A tyrosine sits midway along a strand of our target, a transposase IS200-like domain-containing protein from Gammaproteobacteria, with its backbone available for pairing. We approach it with a 69-residue minibinder.

The target: MSVCDNFNKGRHSCYSLHLHIVFVTKYRKKVFGDLHLQSLEATFRELCLGFDAELKEFNGEPDHVHLLISTSPNTPSVAKLVNSLKATSSRRIRREFNDVEGAFGKNVLWSRSYFAGTCGGAPLTVIRQYIEQQDRPH

The starting binder: MSEDERQLFEQAAEVERLNPDVTFGLFFDEDKDELKVQGVLKDGSSREIKSNLKNIDVDALKRFMRSYL

Modelled complex:
Amino acid sequence: MSVCDNFNKGRHSCYSLHLHIVFVTKYRKKVFGDLHLQSLEATFRELCLGFDAELKEFNGEPDHVHLLISTSPNTPSVAKLVNSLKATSSRRIRREFNDVEGAFGKNVLWSRSYFAGTCGGAPLTVIRQYIEQQDRPH
Amino acid sequence: MSEDERQLFEQAAEVERLNPDVTFGLFFDEDKDELKVQGVLKDGSSREIKSNLKNIDVDALKRFMRSYL
Repeated sequence: MSVCDNFNKGRHSCYSLHLHIVFVTKYRKKVFGDLHLQSLEATFRELCLGFDAELKEFNGEPDHVHLLISTSPNTPSVAKLVNSLKATSSRRIRREFNDVEGAFGKNVLWSRSYFAGTCGGAPLTVIRQYIEQQDRPH
Repeated sequence: MSEDERQLFEQAAEVERLNPDVTFGLFFDEDKDELKVQGVLKDGSSREIKSNLKNIDVDALKRFMRSYL
């Protein structure tokens, strides 16, 4: 039974659900360089496989990351996937890079919010709006 | 994936396929216990609806998304 059977017969073009996920660093601190982002990508790719999902694209800036994740019918929970991505990546990157560990005084990395969108349109405007809102304290 | 999450993401994908002029974004805020769903049209206009993240009103959110059909 395919994931698209529950919608209608004409959904063969939607065999996997793609999710755009954006995480922002706590306090919008600019901490990520190229080596940090390589380590984050490797961790996110490994964790996605454990959830029967695939990291299709990864892009990062010093204070946020964009993930394009292809999910399957067997992917158990987006909330659990997100919690795992945040928790494991925070622990690993802070232990691997002293400059990241020193930048945060509370043993945290990620904001407690996140953005999610689906594949199907031009989500860049919505993602940029979310990022700009995180850029503006108050 | 919880059943609530599945229904919301699947509904968003379905509406976006049927009406390519709209894009949905879901904003999860654990500090406010808030889920916001925003629909944005190609002309830049937007509408949004909010739900309690710990007690998501899935039917209201799905009706909001389907209002673009």

Every structure and outcome here is a prediction, not an experimental result.

That tyrosine is the target's Y114. The binder's first strand pairs with it and with target A116, while the binder's first helix lies alongside. We mutate only the binder and compare each design with the best so far, which I call the reference.

## Design 1: E10W, E16I

We begin on the helix, where E10 has no steady partner and E16 hydrogen-bonds to target T118. According to the prediction, this variant binds worse than the reference. W10 rests against target C14, Y15 and L17, but isoleucine cannot keep the hydrogen bond, which may outweigh that packing.

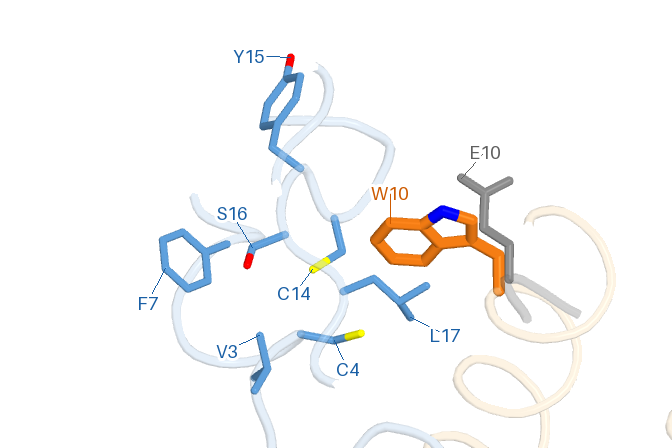
E10W near target C14, Y15 and L17, with the old side chain gray, the new one orange and the target blue. In every panel, a dashed line is a polar contact in that particular model; a bond that most other predictions lack is treated as absent in the text.

## Design 2: A13E, K36L

A13 grazes target L17 and T118, and K36, on the second strand, grazes target Q133. The pair appears to impair predicted binding. L36 finds no partner, and E13 brings a charge near the target's hydrophobic L17; either could be responsible.

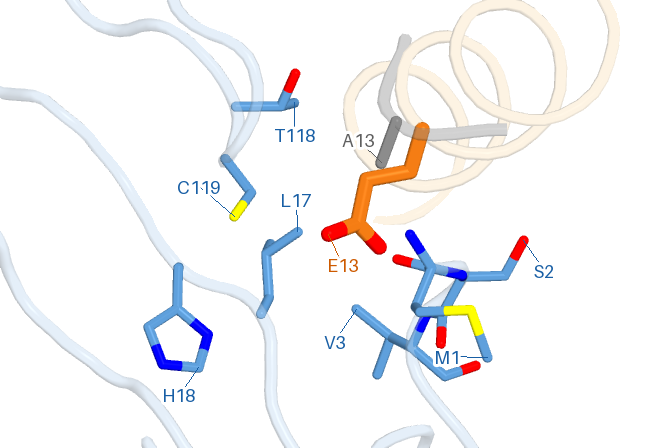
A13E near target L17, T118 and C119.

## Design 3: M1S, E10M, L26V, D29S

M1 leans on target V78, L26 pairs with the backbone of target A116, and D29 meets target S113, while E10 is free. The way I read the prediction, this is a loss for binding. M10 reaches target L17 and V26 stays paired, but both serines give up packing, a plausible cost.

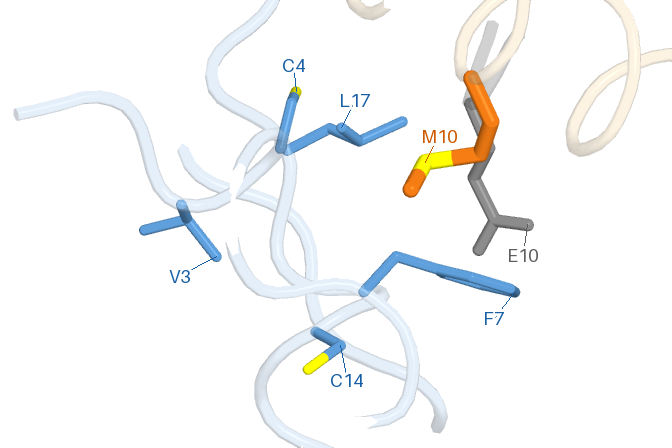
E10M near target C14 and L17.

## Design 4: F9E, R17Y, G25N, F28Y

F9 nestles among target L17, L19, V78, A116 and T118. R17 is free, G25 skims target F115 and A116, and F28 pairs with target Y114. Carrying these mutations, the modelled complex appears far less stable, and no reliable arrangement emerges. I suspect the charge at position 9, though nothing isolates it.

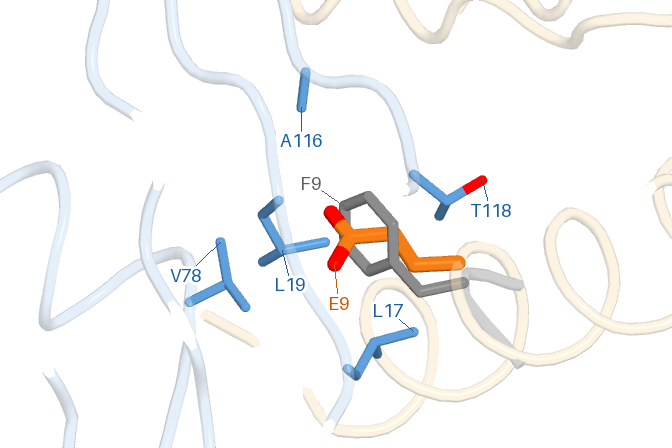
F9E, laid onto the reference pose, among target L17, L19, V78, A116 and T118.

## Design 5: L26D

L26 bonds to target A116 through its backbone. The variant is predicted to bind far worse, and the binder cannot be placed with confidence. Aspartate is charged and a poor strand former, so it probably upsets the pairing or the binder's own fold.

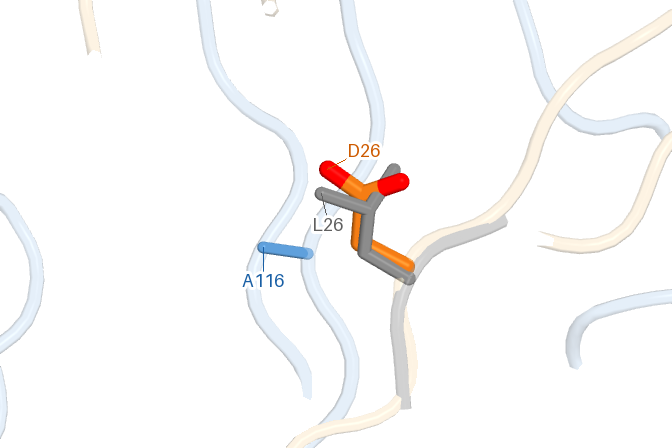
L26D beside target A116.

## Design 6: E30G

In the loop after the first strand, E30 holds target R112 by a backbone hydrogen bond, packing and a salt bridge. E30G appears to weaken computed binding. Only the backbone bond survives, suggesting that the acidic side chain earns its place against the arginine.

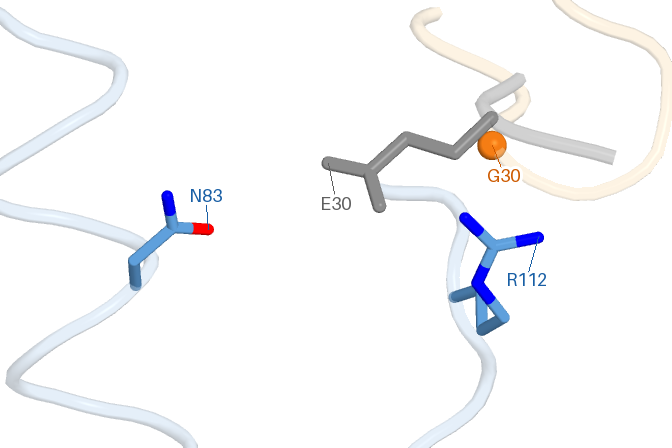
E30G near target N83 and R112.

## Design 7: R17K, F28Y

R17 has no lasting contact, while F28 both pairs with and lies against target Y114. I read this as a loss for predicted binding. K17 stays free and Y28 keeps the same interactions, so the contacts don't explain it.

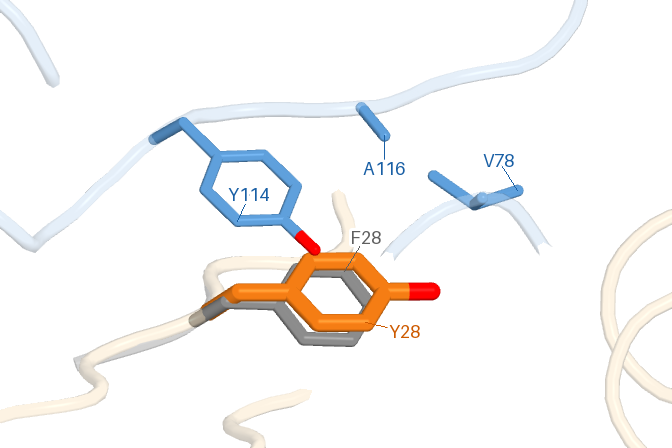
F28Y near target V78, Y114 and A116.

## Design 8: A13S, L26W, Q38S, V40M

A13 skims target L17 and T118, L26 pairs with target A116, and Q38 and V40 face target V126. With these mutations, the modelled complex appears less stable. W26 adds packing against target A116 and M40 keeps its partner, while the serines shed light contacts. Tryptophan may be too bulky, but we cannot separate the effects.

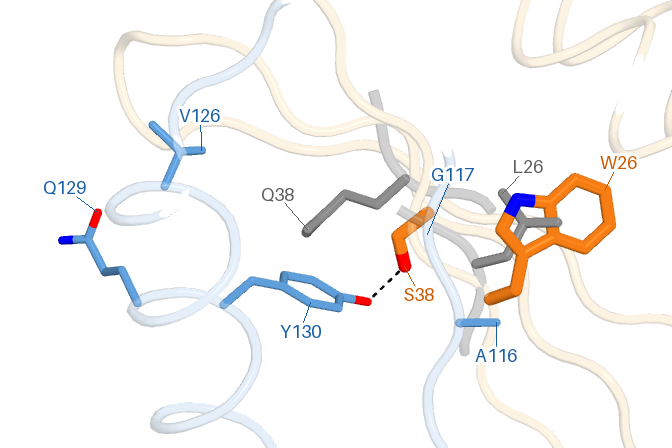
L26W and Q38S near target A116 and V126.

## Design 9: F27H, Q38E

F27 lies against target F115, V126 and Y130, and Q38 brushes that same valine. According to the prediction, this variant binds better, so it becomes the reference. H27 keeps both aromatic partners, and E38 edges toward target Q129. Perhaps more polar side chains suit this face, though either mutation could carry the gain.

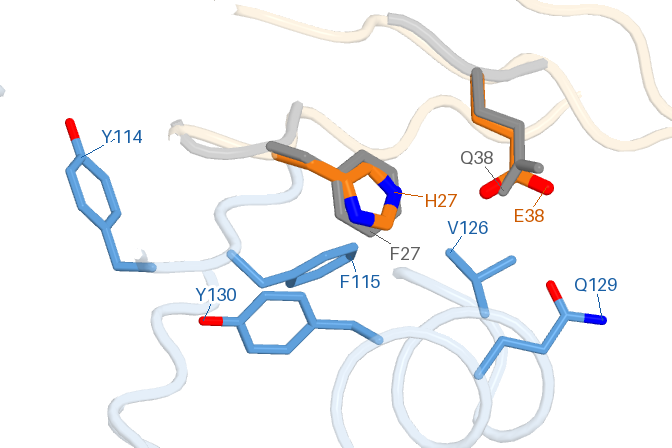
F27H and Q38E near target F115, V126, Q129 and Y130.

## Design 10: F28Y, N55D

F28 sits on target Y114, and N55 lies in a loop without a target partner. Together the mutations appear to impair predicted binding severely. Y28 keeps its contacts; elsewhere, binder T23 gains target G121 and binder F9 loses target T118. Every design with Y28 has lost, so its hydroxyl may be unwelcome, but it never comes alone.

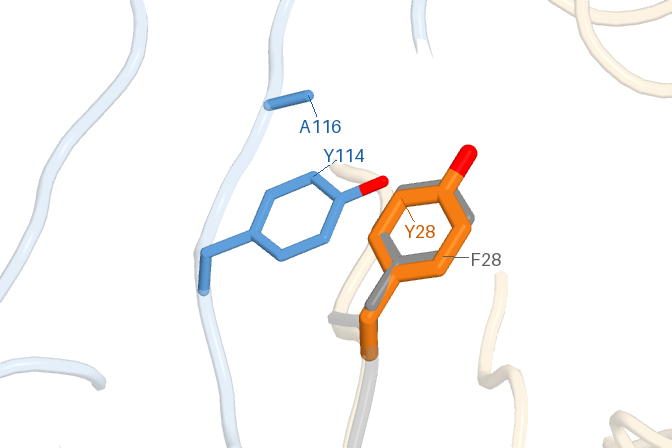
F28Y beside target Y114 and A116.

## Design 11: G25V, L26Y

G25 lightly touches target F115, A116 and V126, next to the pairing made by L26. As I see it, this is a large predicted loss. Y26 presses on target A116, and binder V25 and E38 engage target Y130, which binder H27 loses. Hydrogen bonds to target A79 and R112 also vanish, so the added bulk may unsettle the whole fit.

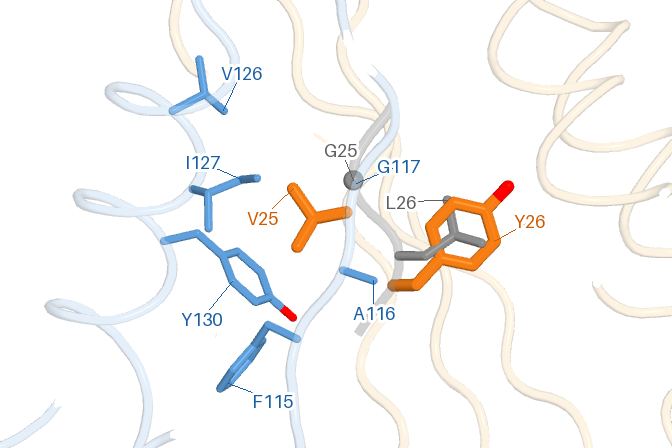
L26Y and G25V near target F115, A116 and Y130.

## Design 12: E5I, R6E, E16T, F28M

E5 and E16 hydrogen-bond to target A79 and T118 respectively, R6 skims target L17, S72 and P73, and F28 covers target Y114. Carrying these changes, the computed complex appears far less stable. The binder shifts: E6 bonds to target S77 and M28 stays paired, but both original glutamate bonds go, and binder F9 leaves target T118. Those losses probably outweigh the gains.

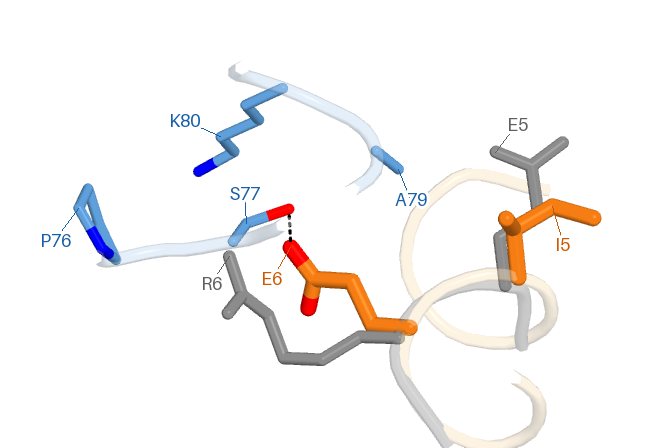
R6E and E5I near target S77 and A79, with the old binder laid onto the new pose.

## Design 13: E5K, T23Q

E5 bonds to the backbone of target A79, and T23 rests on target A122 and P123. The prediction has this variant binding worse. K5 keeps the packing but cannot accept a hydrogen bond, and Q23 only brushes the target loop. Either could account for the drop.

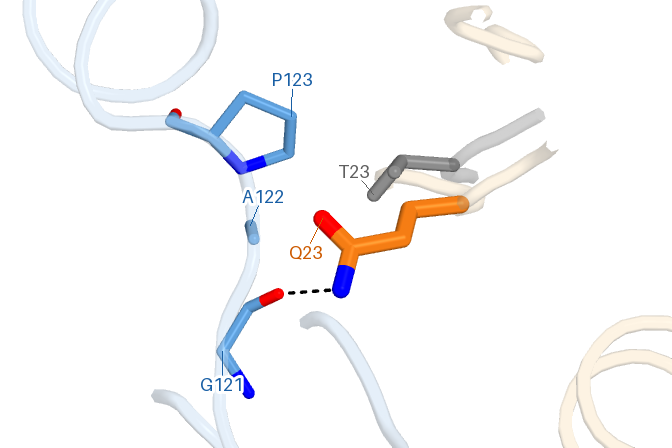
T23Q near target G121, A122 and P123.

## Design 14: F9N, K36S

F9 fills the patch around target L17, L19 and V78, while K36 just reaches target Q133. These mutations appear to damage predicted binding badly, leaving no dependable pose. The likelier cause is putting a small, polar asparagine against a hydrophobic surface.

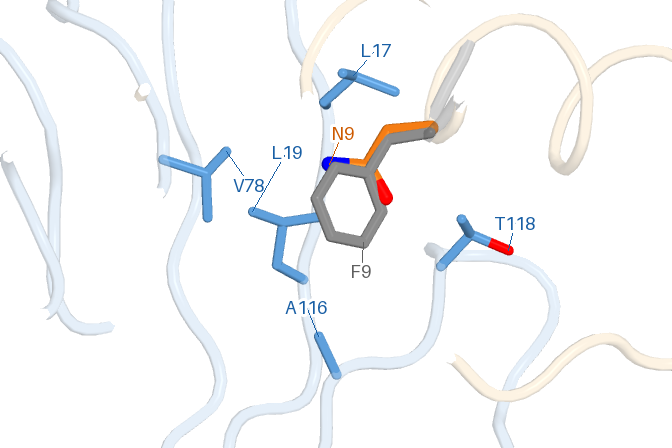
F9N, laid onto the reference pose, near target L17, L19 and V78.

## Design 15: F9L, H27F, F28L, D31Q

F9 occupies that patch, H27 meets target F115 and Y130, F28 meets target Y114, and D31 salt-bridges to target R112. To my eye, the prediction shows a heavy loss, with no trustworthy placement. Leucine may be too small to replace the rings, though we also remove a charge and undo F27H.

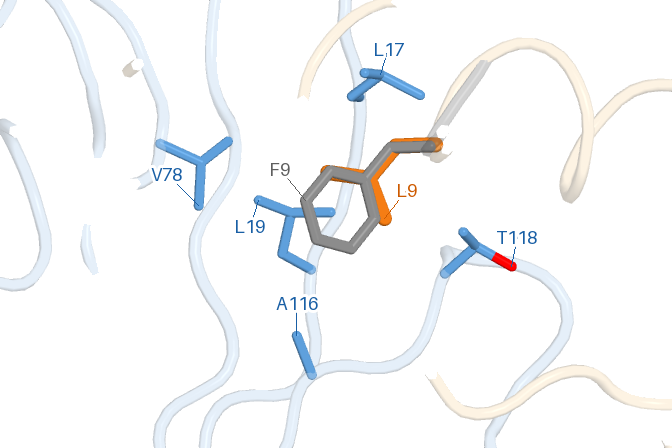
F9L, laid onto the reference pose, near target L17, L19 and V78.

## Design 16: A12G, L26Y, F28L, K36Y

A12 and K36 graze target T118 and Q133 respectively, while L26 and F28 make the strand pairing. With these mutations, the modelled complex appears far less stable, and its geometry is uncertain. Glycine may loosen the helix, and the ring at 28 may be missed.

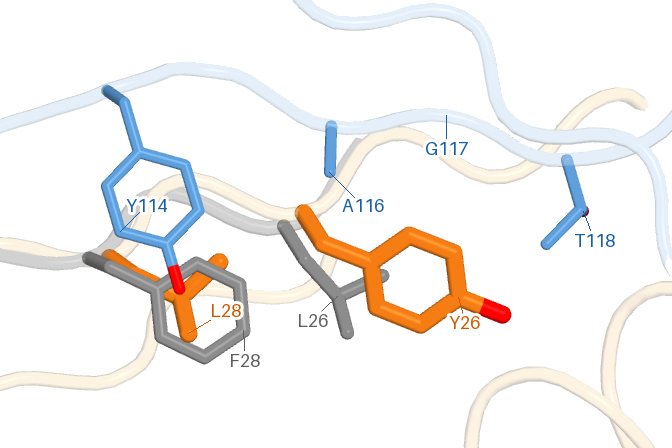
L26Y and F28L near target Y114 and A116.

## Design 17: L26F

L26 holds target A116 through the backbone only. According to the prediction, L26F binds better, and we carry it into the reference. F26 keeps the bond and lays its ring on that alanine, likely adding hydrophobic contact. Tryptophan and tyrosine also reach it in losing designs, where their size, polarity or accompanying mutations may cancel the benefit.

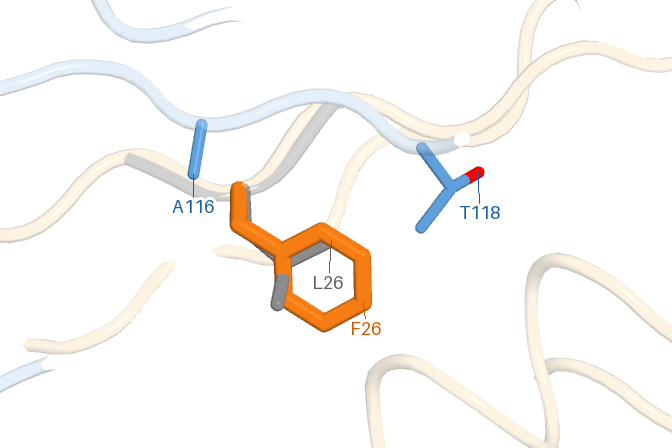
L26F beside target A116 and T118.

## Design 18: S2D, D4N, E10L, E48D

S2 brushes target S77 and E10 now brushes target L17; D4 and E48 have no steady partners. The set appears to improve predicted binding and is kept. D2 forms a backbone bond with target P76, and binder M1 gains one with target P73 while settling against target L17 and T71. L10's contact stays light, and N4 and D48 remain free. A better-seated amino terminus may explain it, but no single mutation can take the credit.

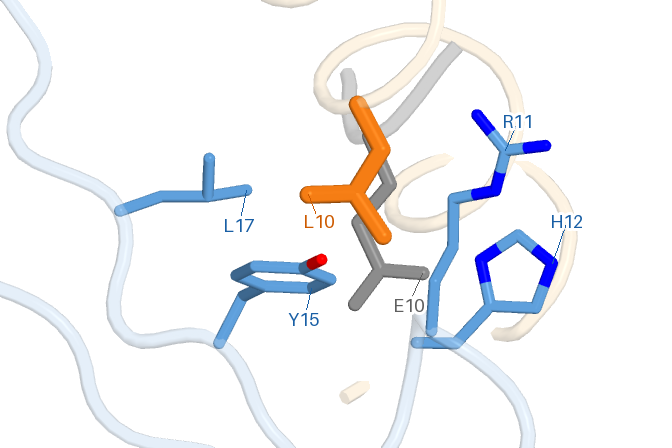
E10L near target R11, H12, Y15 and L17.

## What this target wants

That design is the best overall, predicted to bind far better than the start. It carries S2D, D4N, E10L, L26F, F27H, Q38E and E48D.

Its sequence: MDENERQLFLQAAEVERLNPDVTFGFHFDEDKDELKVEGVLKDGSSRDIKSNLKNIDVDALKRFMRSYL

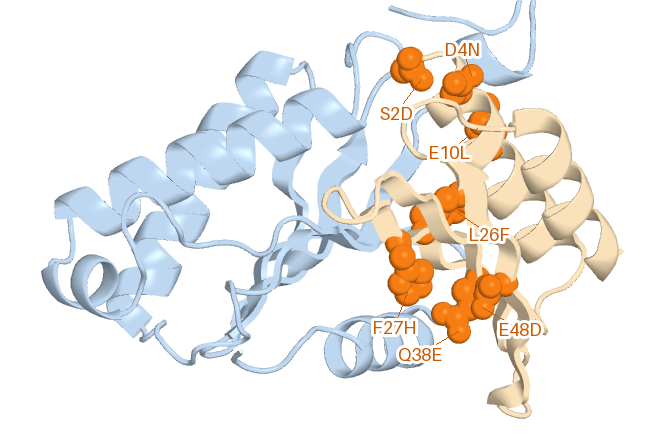
The final complex, target pale blue and binder pale orange, with side chains that differ from the start as orange spheres.

The predictions favor a binder strand paired with target Y114 and A116, with phenylalanines at 26 and 28. Between them, H27, which arrives together with E38, meets target F115 and Y130. On the helix, they favor F9 in the hydrophobic patch, flanked by E5 and E16 hydrogen-bonding around target A79 and to target T118. Acidic side chains at 30 and 31 hold target R112, and M1 and D2 lie along the target loop from P73 to P76.

They disfavor aspartate at 26 and glycine at 30. On evidence from combined mutations, they also argue against replacing F9 or F28, enlarging G25, or giving up the hydrogen bonds of E5 and E16.